The target was a DUF6221 family protein from Micromonospora haikouensis, possibly a single domain of it. Its binding site was a largely helical surface mixing polar and nonpolar side chains, bordered by loop residues.

Target sequence: MTDDLAMWLDQQLENQRLKGETLKTMAYALPGEAARFLTQTGDFLIGDVYAKRRVLDDAAEYVRNGAEAATDGMAVRVREHLALAYAEQDGYREEWRPT

The starting minibinder, 86 residues long: MSEEKKEVLLKQLRLLLRMAKNNNFDGAEEIEELIELVENSDDVEKILEKIAKVRKIFADSKSSKDKEMREFGLMMLRVKIEYLKE

Co-folded model of the target and the binder:
Amino acid sequence: MTDDLAMWLDQQLENQRLKGETLKTMAYALPGEAARFLTQTGDFLIGDVYAKRRVLDDAAEYVRNGAEAATDGMAVRVREHLALAYAEQDGYREEWRPT
Amino acid sequence: MSEEKKEVLLKQLRLLLRMAKNNNFDGAEEIEELIELVENSDDVEKILEKIAKVRKIFADSKSSKDKEMREFGLMMLRVKIEYLKE
Repeated sequence: MTDDLAMWLDQQLENQRLKGETLKTMAYALPGEAARFLTQTGDFLIGDVYAKRRVLDDAAEYVRNGAEAATDGMAVRVREHLALAYAEQDGYREEWRPT
Repeated sequence: MSEEKKEVLLKQLRLLLRMAKNNNFDGAEEIEELIELVENSDDVEKILEKIAKVRKIFADSKSSKDKEMREFGLMMLRVKIEYLKE
């Protein structure tokens, strides 16, 4: 269950990073204002992935350093909350939606 | 084909390759072959023919769990064709 969420979320984060990089590359072929918009949007998408990956890394380290089920539950909650950003993507499971 | 267009095309093809591998689309080997063709040739017509083959394989792929990313990849390949014709 948690392995499925973690794997699926990692796939969504990588897809978002790839979309951001693609937008920046498409900007090369466009005039100034359009190019600026695509570059800025691409940079945001990439930076957002970086930030979310740092949060996931910190949560994973917290679990490794803890010994209790409460620690494990927090890492699951972090994944569930971050996965909300991708709830409209294929493969999202409603059981992951936090309550 | 200008060196600028070649560089942009290669960057985008490498992104497409990563996308295909991340989503298990058919066509990763064909994308690798296309990258090599672009690196080693200035024959735009041959490159466009190979892009069309890759686009068809990508469109027909049934191995992906993420239909949206497949459609995004198809959009990217269409933009490439138009870019090269300019």

All structures and changes in binding described here came from computation, not measurement. Binder helix 1 lay along the target from Q11 to Y28, while binder helix 4 touched target N15, K19, T22, A29 and Q89. Each step made replacements in the baseline, the best binder up to that point.

The first step, R18Q in helix 1, was predicted to be advantageous. The arginine had packed against target L18 but sat near the like charge of target R17. Glutamine kept the packing without the charge, which probably relieved repulsion. Binder D66 also lost its close approach to target D90, another like-charged pairing. R18Q entered the baseline.

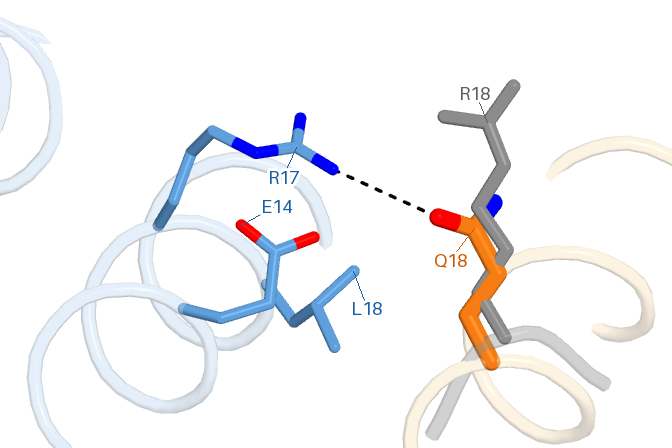
R18Q beside target E14, R17 and L18, with the old side chain gray, the new one orange and target residues blue. Here and below, any dashes link polar atoms that lie close in one sampled model; a bond that most other predictions lack is treated as absent in the text.

With Q12S/Q18V/K67Y/E68T, computed binding went down sharply, and the set was discarded. The variant could not be placed reliably on the target. In the baseline, binder Q12 had hydrogen-bonded to target T25, and binder E68 had formed a salt bridge with target K19 and a hydrogen bond with target Q89. Threonine cannot supply that charge pairing, though no single replacement could be blamed.

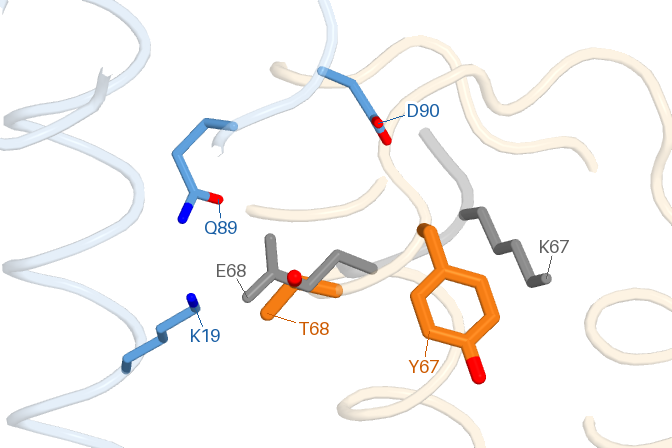
E68T and K67Y, overlaid on the earlier pose, near target K19, Q89 and D90.

M19I/R55K/F72L/M76A far outperformed the baseline in silico. Binder I19 rested on target L18 as methionine had, and position 55 stayed without a lasting contact. In helix 4, L72 kept the phenylalanine's contacts with target K19 and T22 but gave up L23, while position 76 shifted from target T22 to M26. Binder K80 gained a hydrogen bond to the backbone of target T25. Smaller side chains may have let helix 4 settle more comfortably, but the credit belonged to the whole set, which was carried forward.

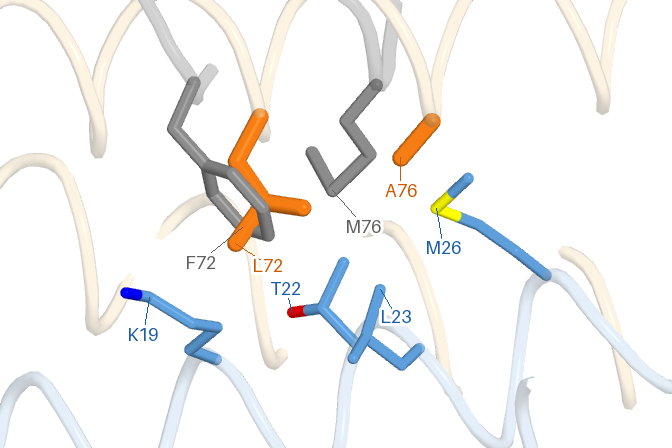
F72L and M76A facing target K19, T22, L23 and M26.

Q12N/D66Y/E68K/L72V was predicted to be severely damaging and was dropped. No dependable pose emerged. The set put a positive charge where binder E68 had paired with target K19, and shortened binder L72, which had lain against target K19 and T22. Either could plausibly have unsettled helix 4.

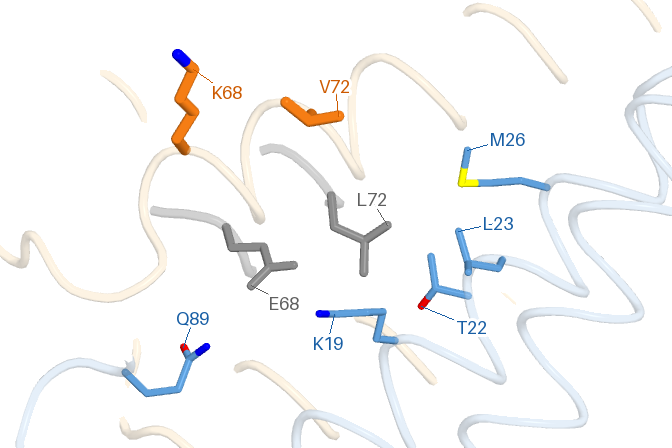
L72V and E68K, superimposed on the earlier pose, with target K19, T22, L23, M26 and Q89.

L72D alone was expected to reduce affinity greatly, so leucine stayed. The aspartate formed a salt bridge with target K19, but the leucine's packing against target K19 and T22 disappeared. Binder V8, A76 and K80 also lost their contacts with target Y28, M26 and T25, respectively. Evidently a charge pair could not compensate for nonpolar packing here, perhaps because aspartate is costly to strip of water.

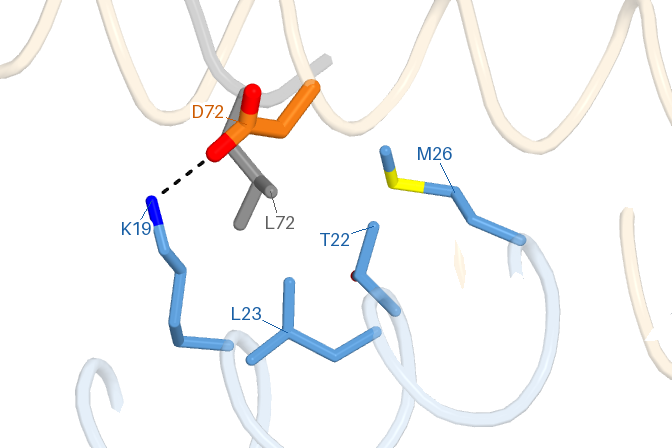
L72D among target K19, T22, L23 and M26.

Computed binding went up with N22L in helix 1, which joined the baseline. The asparagine had hydrogen-bonded to target N15 and the backbone of target Q11, and packed on E14. Leucine gave up the bond to N15, had a backbone hydrogen bond with Q11, and packed against all three. Elsewhere, binder Q12 gained a hydrogen bond to the backbone of target M26, and binder Q18 lost one to target R17. The broader packing may have narrowly outweighed the lost polar bonds.

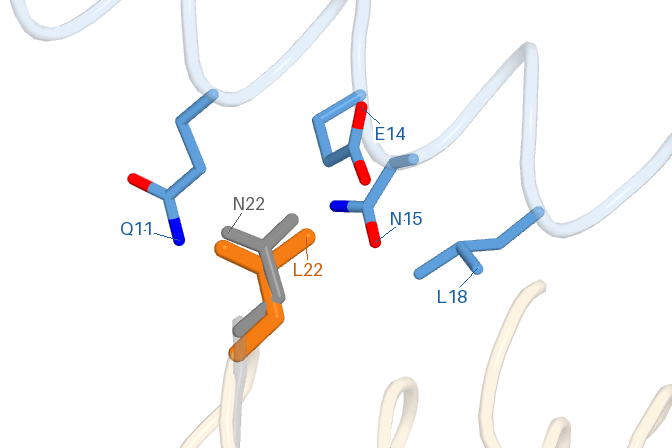
N22L beside target Q11, E14, N15 and L18.

L15Y/I19H/E68L/L72Q underperformed badly in silico and was set aside. Its position on the target was uncertain. Larger or more polar groups had displaced the aliphatic binder side chains resting on target E21, L18 and T22, and the partner for target K19's charge was gone, leaving several possible causes.

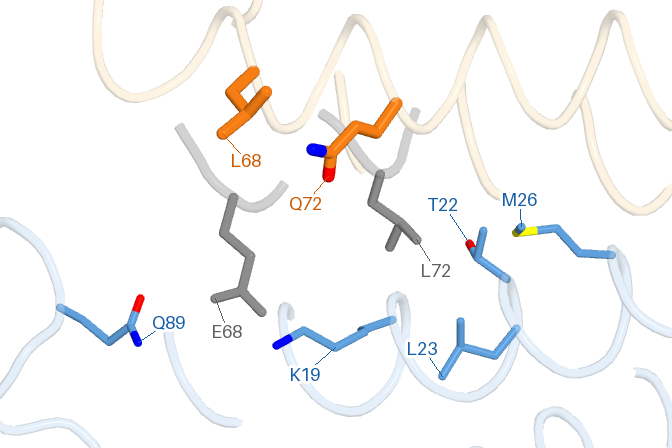
L72Q and E68L, laid over the earlier pose, near target K19, T22, L23, M26 and Q89.

The next step, L15I/S64Y/D66E/E68V, was predicted to be very harmful and was not kept. Again there was no trustworthy complex to inspect. It altered binder L15, which had packed on target E21, and the loop near target D90. Like the other sets that lost their pose, it also removed binder E68, which suggested, without proving, that the salt bridge to target K19 mattered.

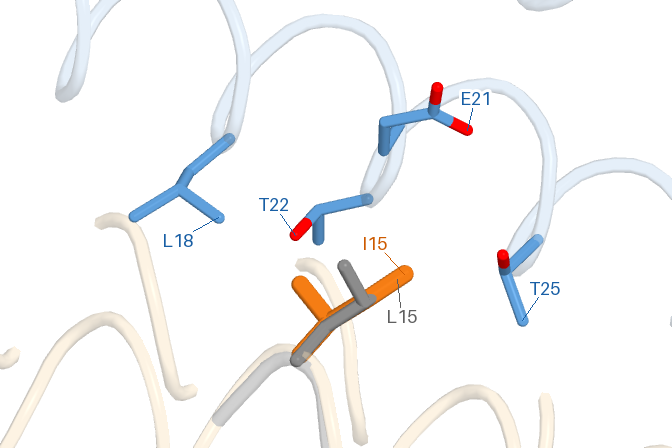
L15I, mapped onto the earlier pose, with target L18, E21, T22 and T25.

Q12M/D66N/A76S/E86Q was predicted to be tolerated, with no clear gain, so the baseline stood. Binder M12 only grazed target T25 and lacked the glutamine's bond to the backbone of target M26. Binder N66 kept the backbone hydrogen bond with target D90, and binder S76 still packed on target M26, now joined by binder V79. Small gains and losses may have cancelled.

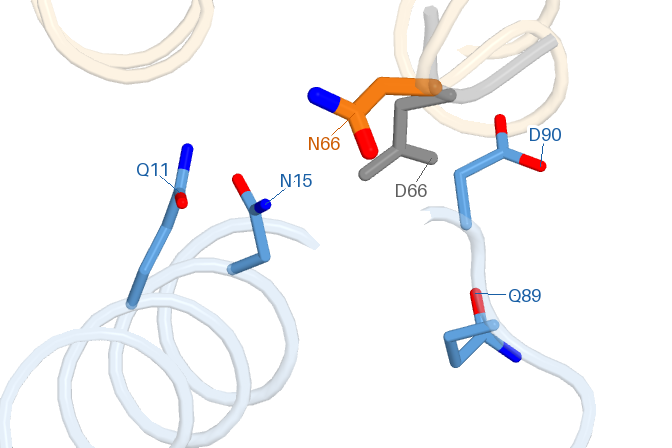
D66N near target Q11, N15, Q89 and D90.

D66N/K80M was expected to enhance affinity and became part of the baseline. In the binder loop, asparagine preserved the backbone hydrogen bond with target D90 while removing a negative charge near it. Binder M80 lost the lysine's bond to the backbone of target T25 and merely brushed A29, but binder V79 gained packing on target L30. Since D66N had just appeared in a neutral set, the benefit could have come from K80M or from the combination.

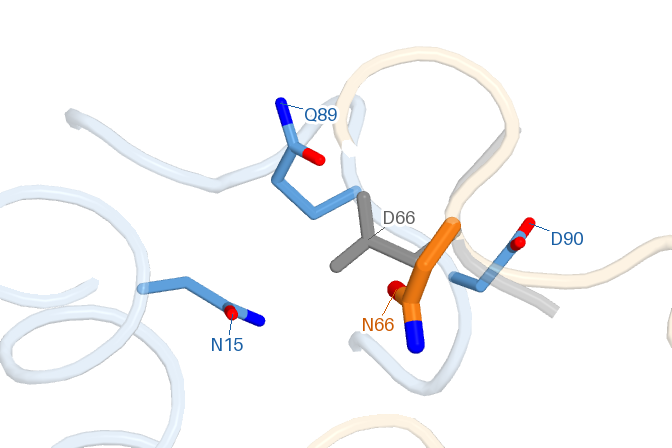
D66N alongside target N15, Q89 and D90.

Computed binding held about level with Q12M/M75I, which was not adopted. Binder M12 traded the hydrogen bond to the target M26 backbone for packing across target T22, T25 and M26. Binder I75, shorter than methionine, scarcely reached M26. More packing at one position may have offset less at the other.

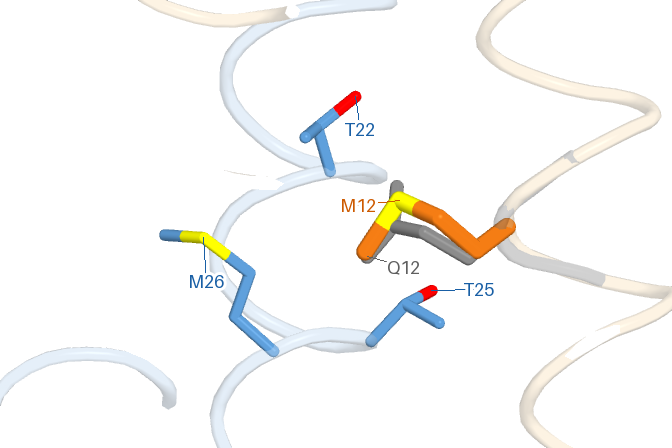
Q12M facing target T22, T25 and M26.

Y83F was predicted to be harmless but no improvement, and tyrosine was retained. Both rings, in helix 4, packed against target A29, so the hydroxyl apparently contributed little.

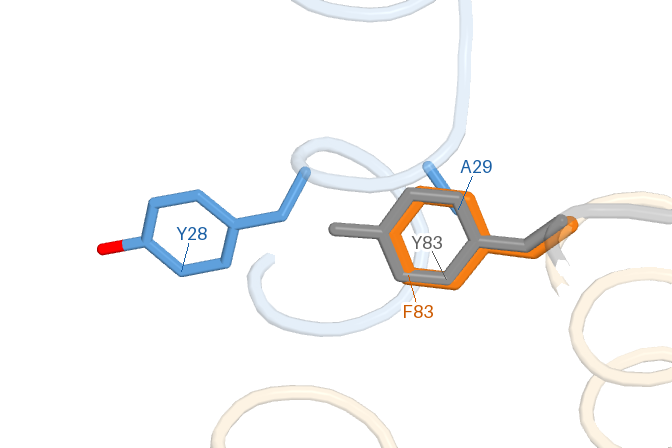
Y83F next to target Y28 and A29.

L22I/N23K underperformed in silico and was rejected. Binder I22 made only glancing contact with target Q11, N15 and L18, and binder K23 lacked the asparagine's hydrogen bond to target N15. Binder M69 lost its packing on N15 too. The loosened hold around that residue probably explained the decline, though the two replacements were not separated.

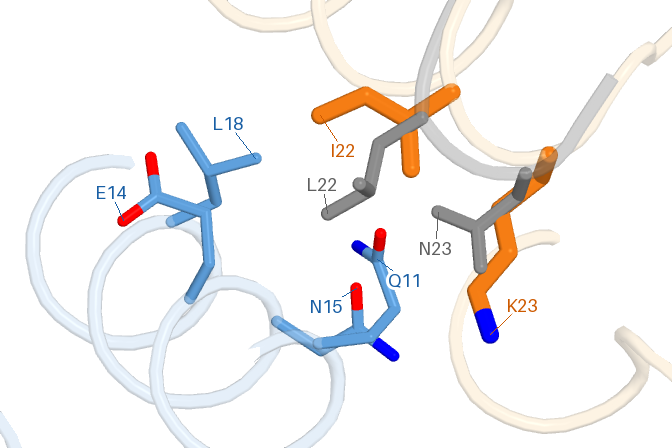
L22I and N23K near target Q11, E14, N15 and L18.

V8L in helix 1 left expected affinity essentially unchanged, and valine remained. Leucine extended the packing from target Y28 to T25 and A29, but binder Q12 lost its bond to the target M26 backbone, possibly cancelling any benefit.

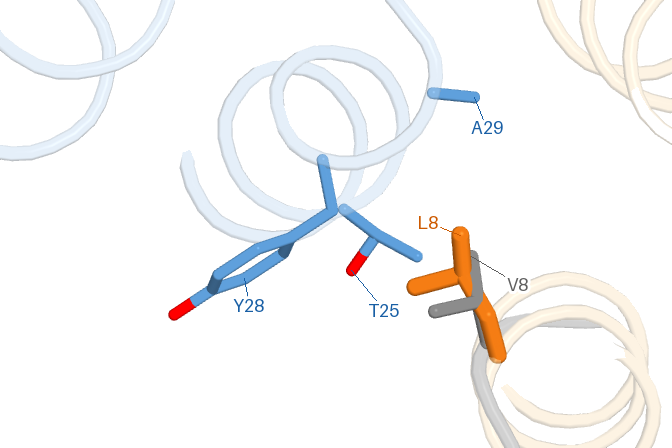
V8L against target T25, Y28 and A29.

For V8S/Q12H/L15S/K65H, computed binding went down steeply, and the baseline was kept. Binder H12 still packed on target T25 and M26, but the serines hardly reached target Y28 and E21, and binder H65 made little contact with target D90. Binder K11 and V79 also came away from target T25 and L30. Much of the packing along helix 1 had been stripped out, a likely cause.

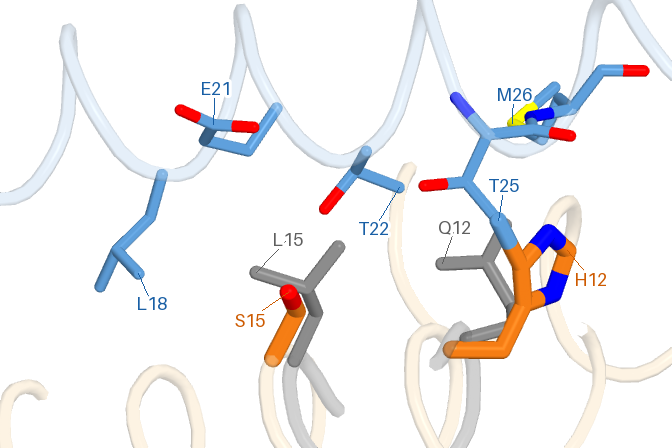
Q12H and L15S opposite target L18, E21, T22, T25 and M26.

L22N/K62P was predicted to be tolerated without advantage and was not carried forward. The restored asparagine recovered its hydrogen bond to target N15, and binder Q18 its bond to target R17, while binder M69 lost its packing on target K19. Loop position 62 had no stable contact before or after. Leucine's earlier edge therefore seemed to depend on context.

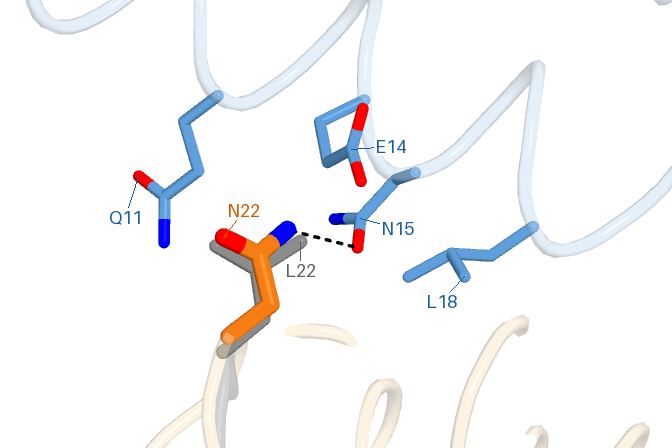
L22N with target Q11, E14, N15 and L18.

L22N/M75E performed on a par with the baseline in silico and was also passed over. The same polar bonds returned, while binder E75 only skimmed target M26, binder Q12 lost its bond to that residue's backbone, and binder M69 again left target K19. The contacts did not fully explain why these losses cost so little.

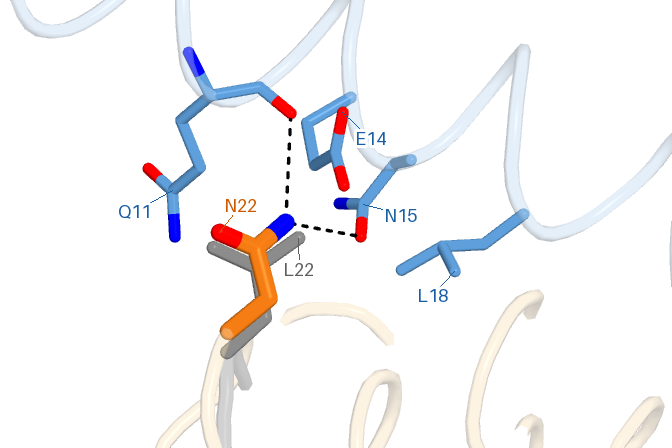
L22N shown among target Q11, E14, N15 and L18.

The best design overall carried R18Q/M19I/N22L/R55K/D66N/F72L/M76A/K80M. It far outperformed the starting binder in silico, and its interface was modelled with confidence.

Final sequence: MSEEKKEVLLKQLRLLLQIAKLNNFDGAEEIEELIELVENSDDVEKILEKIAKVKKIFADSKSSKNKEMRELGLMALRVMIEYLKE

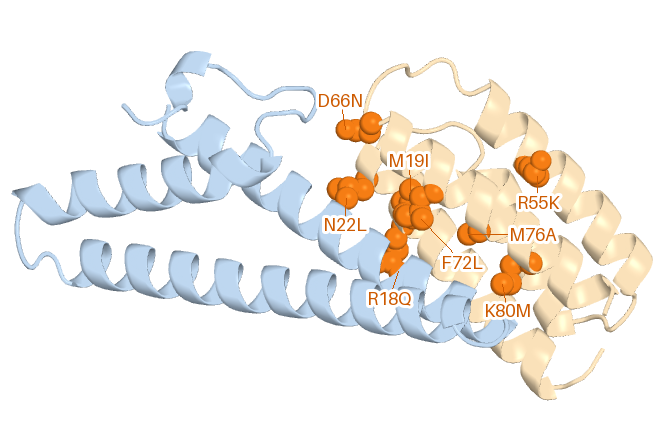
The final complex, with the target pale blue, the binder pale orange and side chains that differ from the start as orange spheres.

The predictions favored a binder with two helices packed along the target's helical face. Helix 1 was best served by aliphatic side chains at 8, 15 and 19, against target Y28, E21 and L18, and by neutral glutamine at 18, near target R17. Around target N15, they favored leucine or asparagine at binder 22 and asparagine at 23. In helix 4, they supported leucine at 72 against target K19 and T22, a small residue at 76 against target M26 and, less directly, glutamate at 68 to pair with K19. Binder V79 and an aromatic ring at 83 covered target L30 and A29, while positions 12 and 75 appeared more permissive. The features to avoid, by these predictions, were aspartate at 72, positive charge at 18 and, on evidence from combined replacements only, removal of E68 or serines in place of helix 1's nonpolar contacts.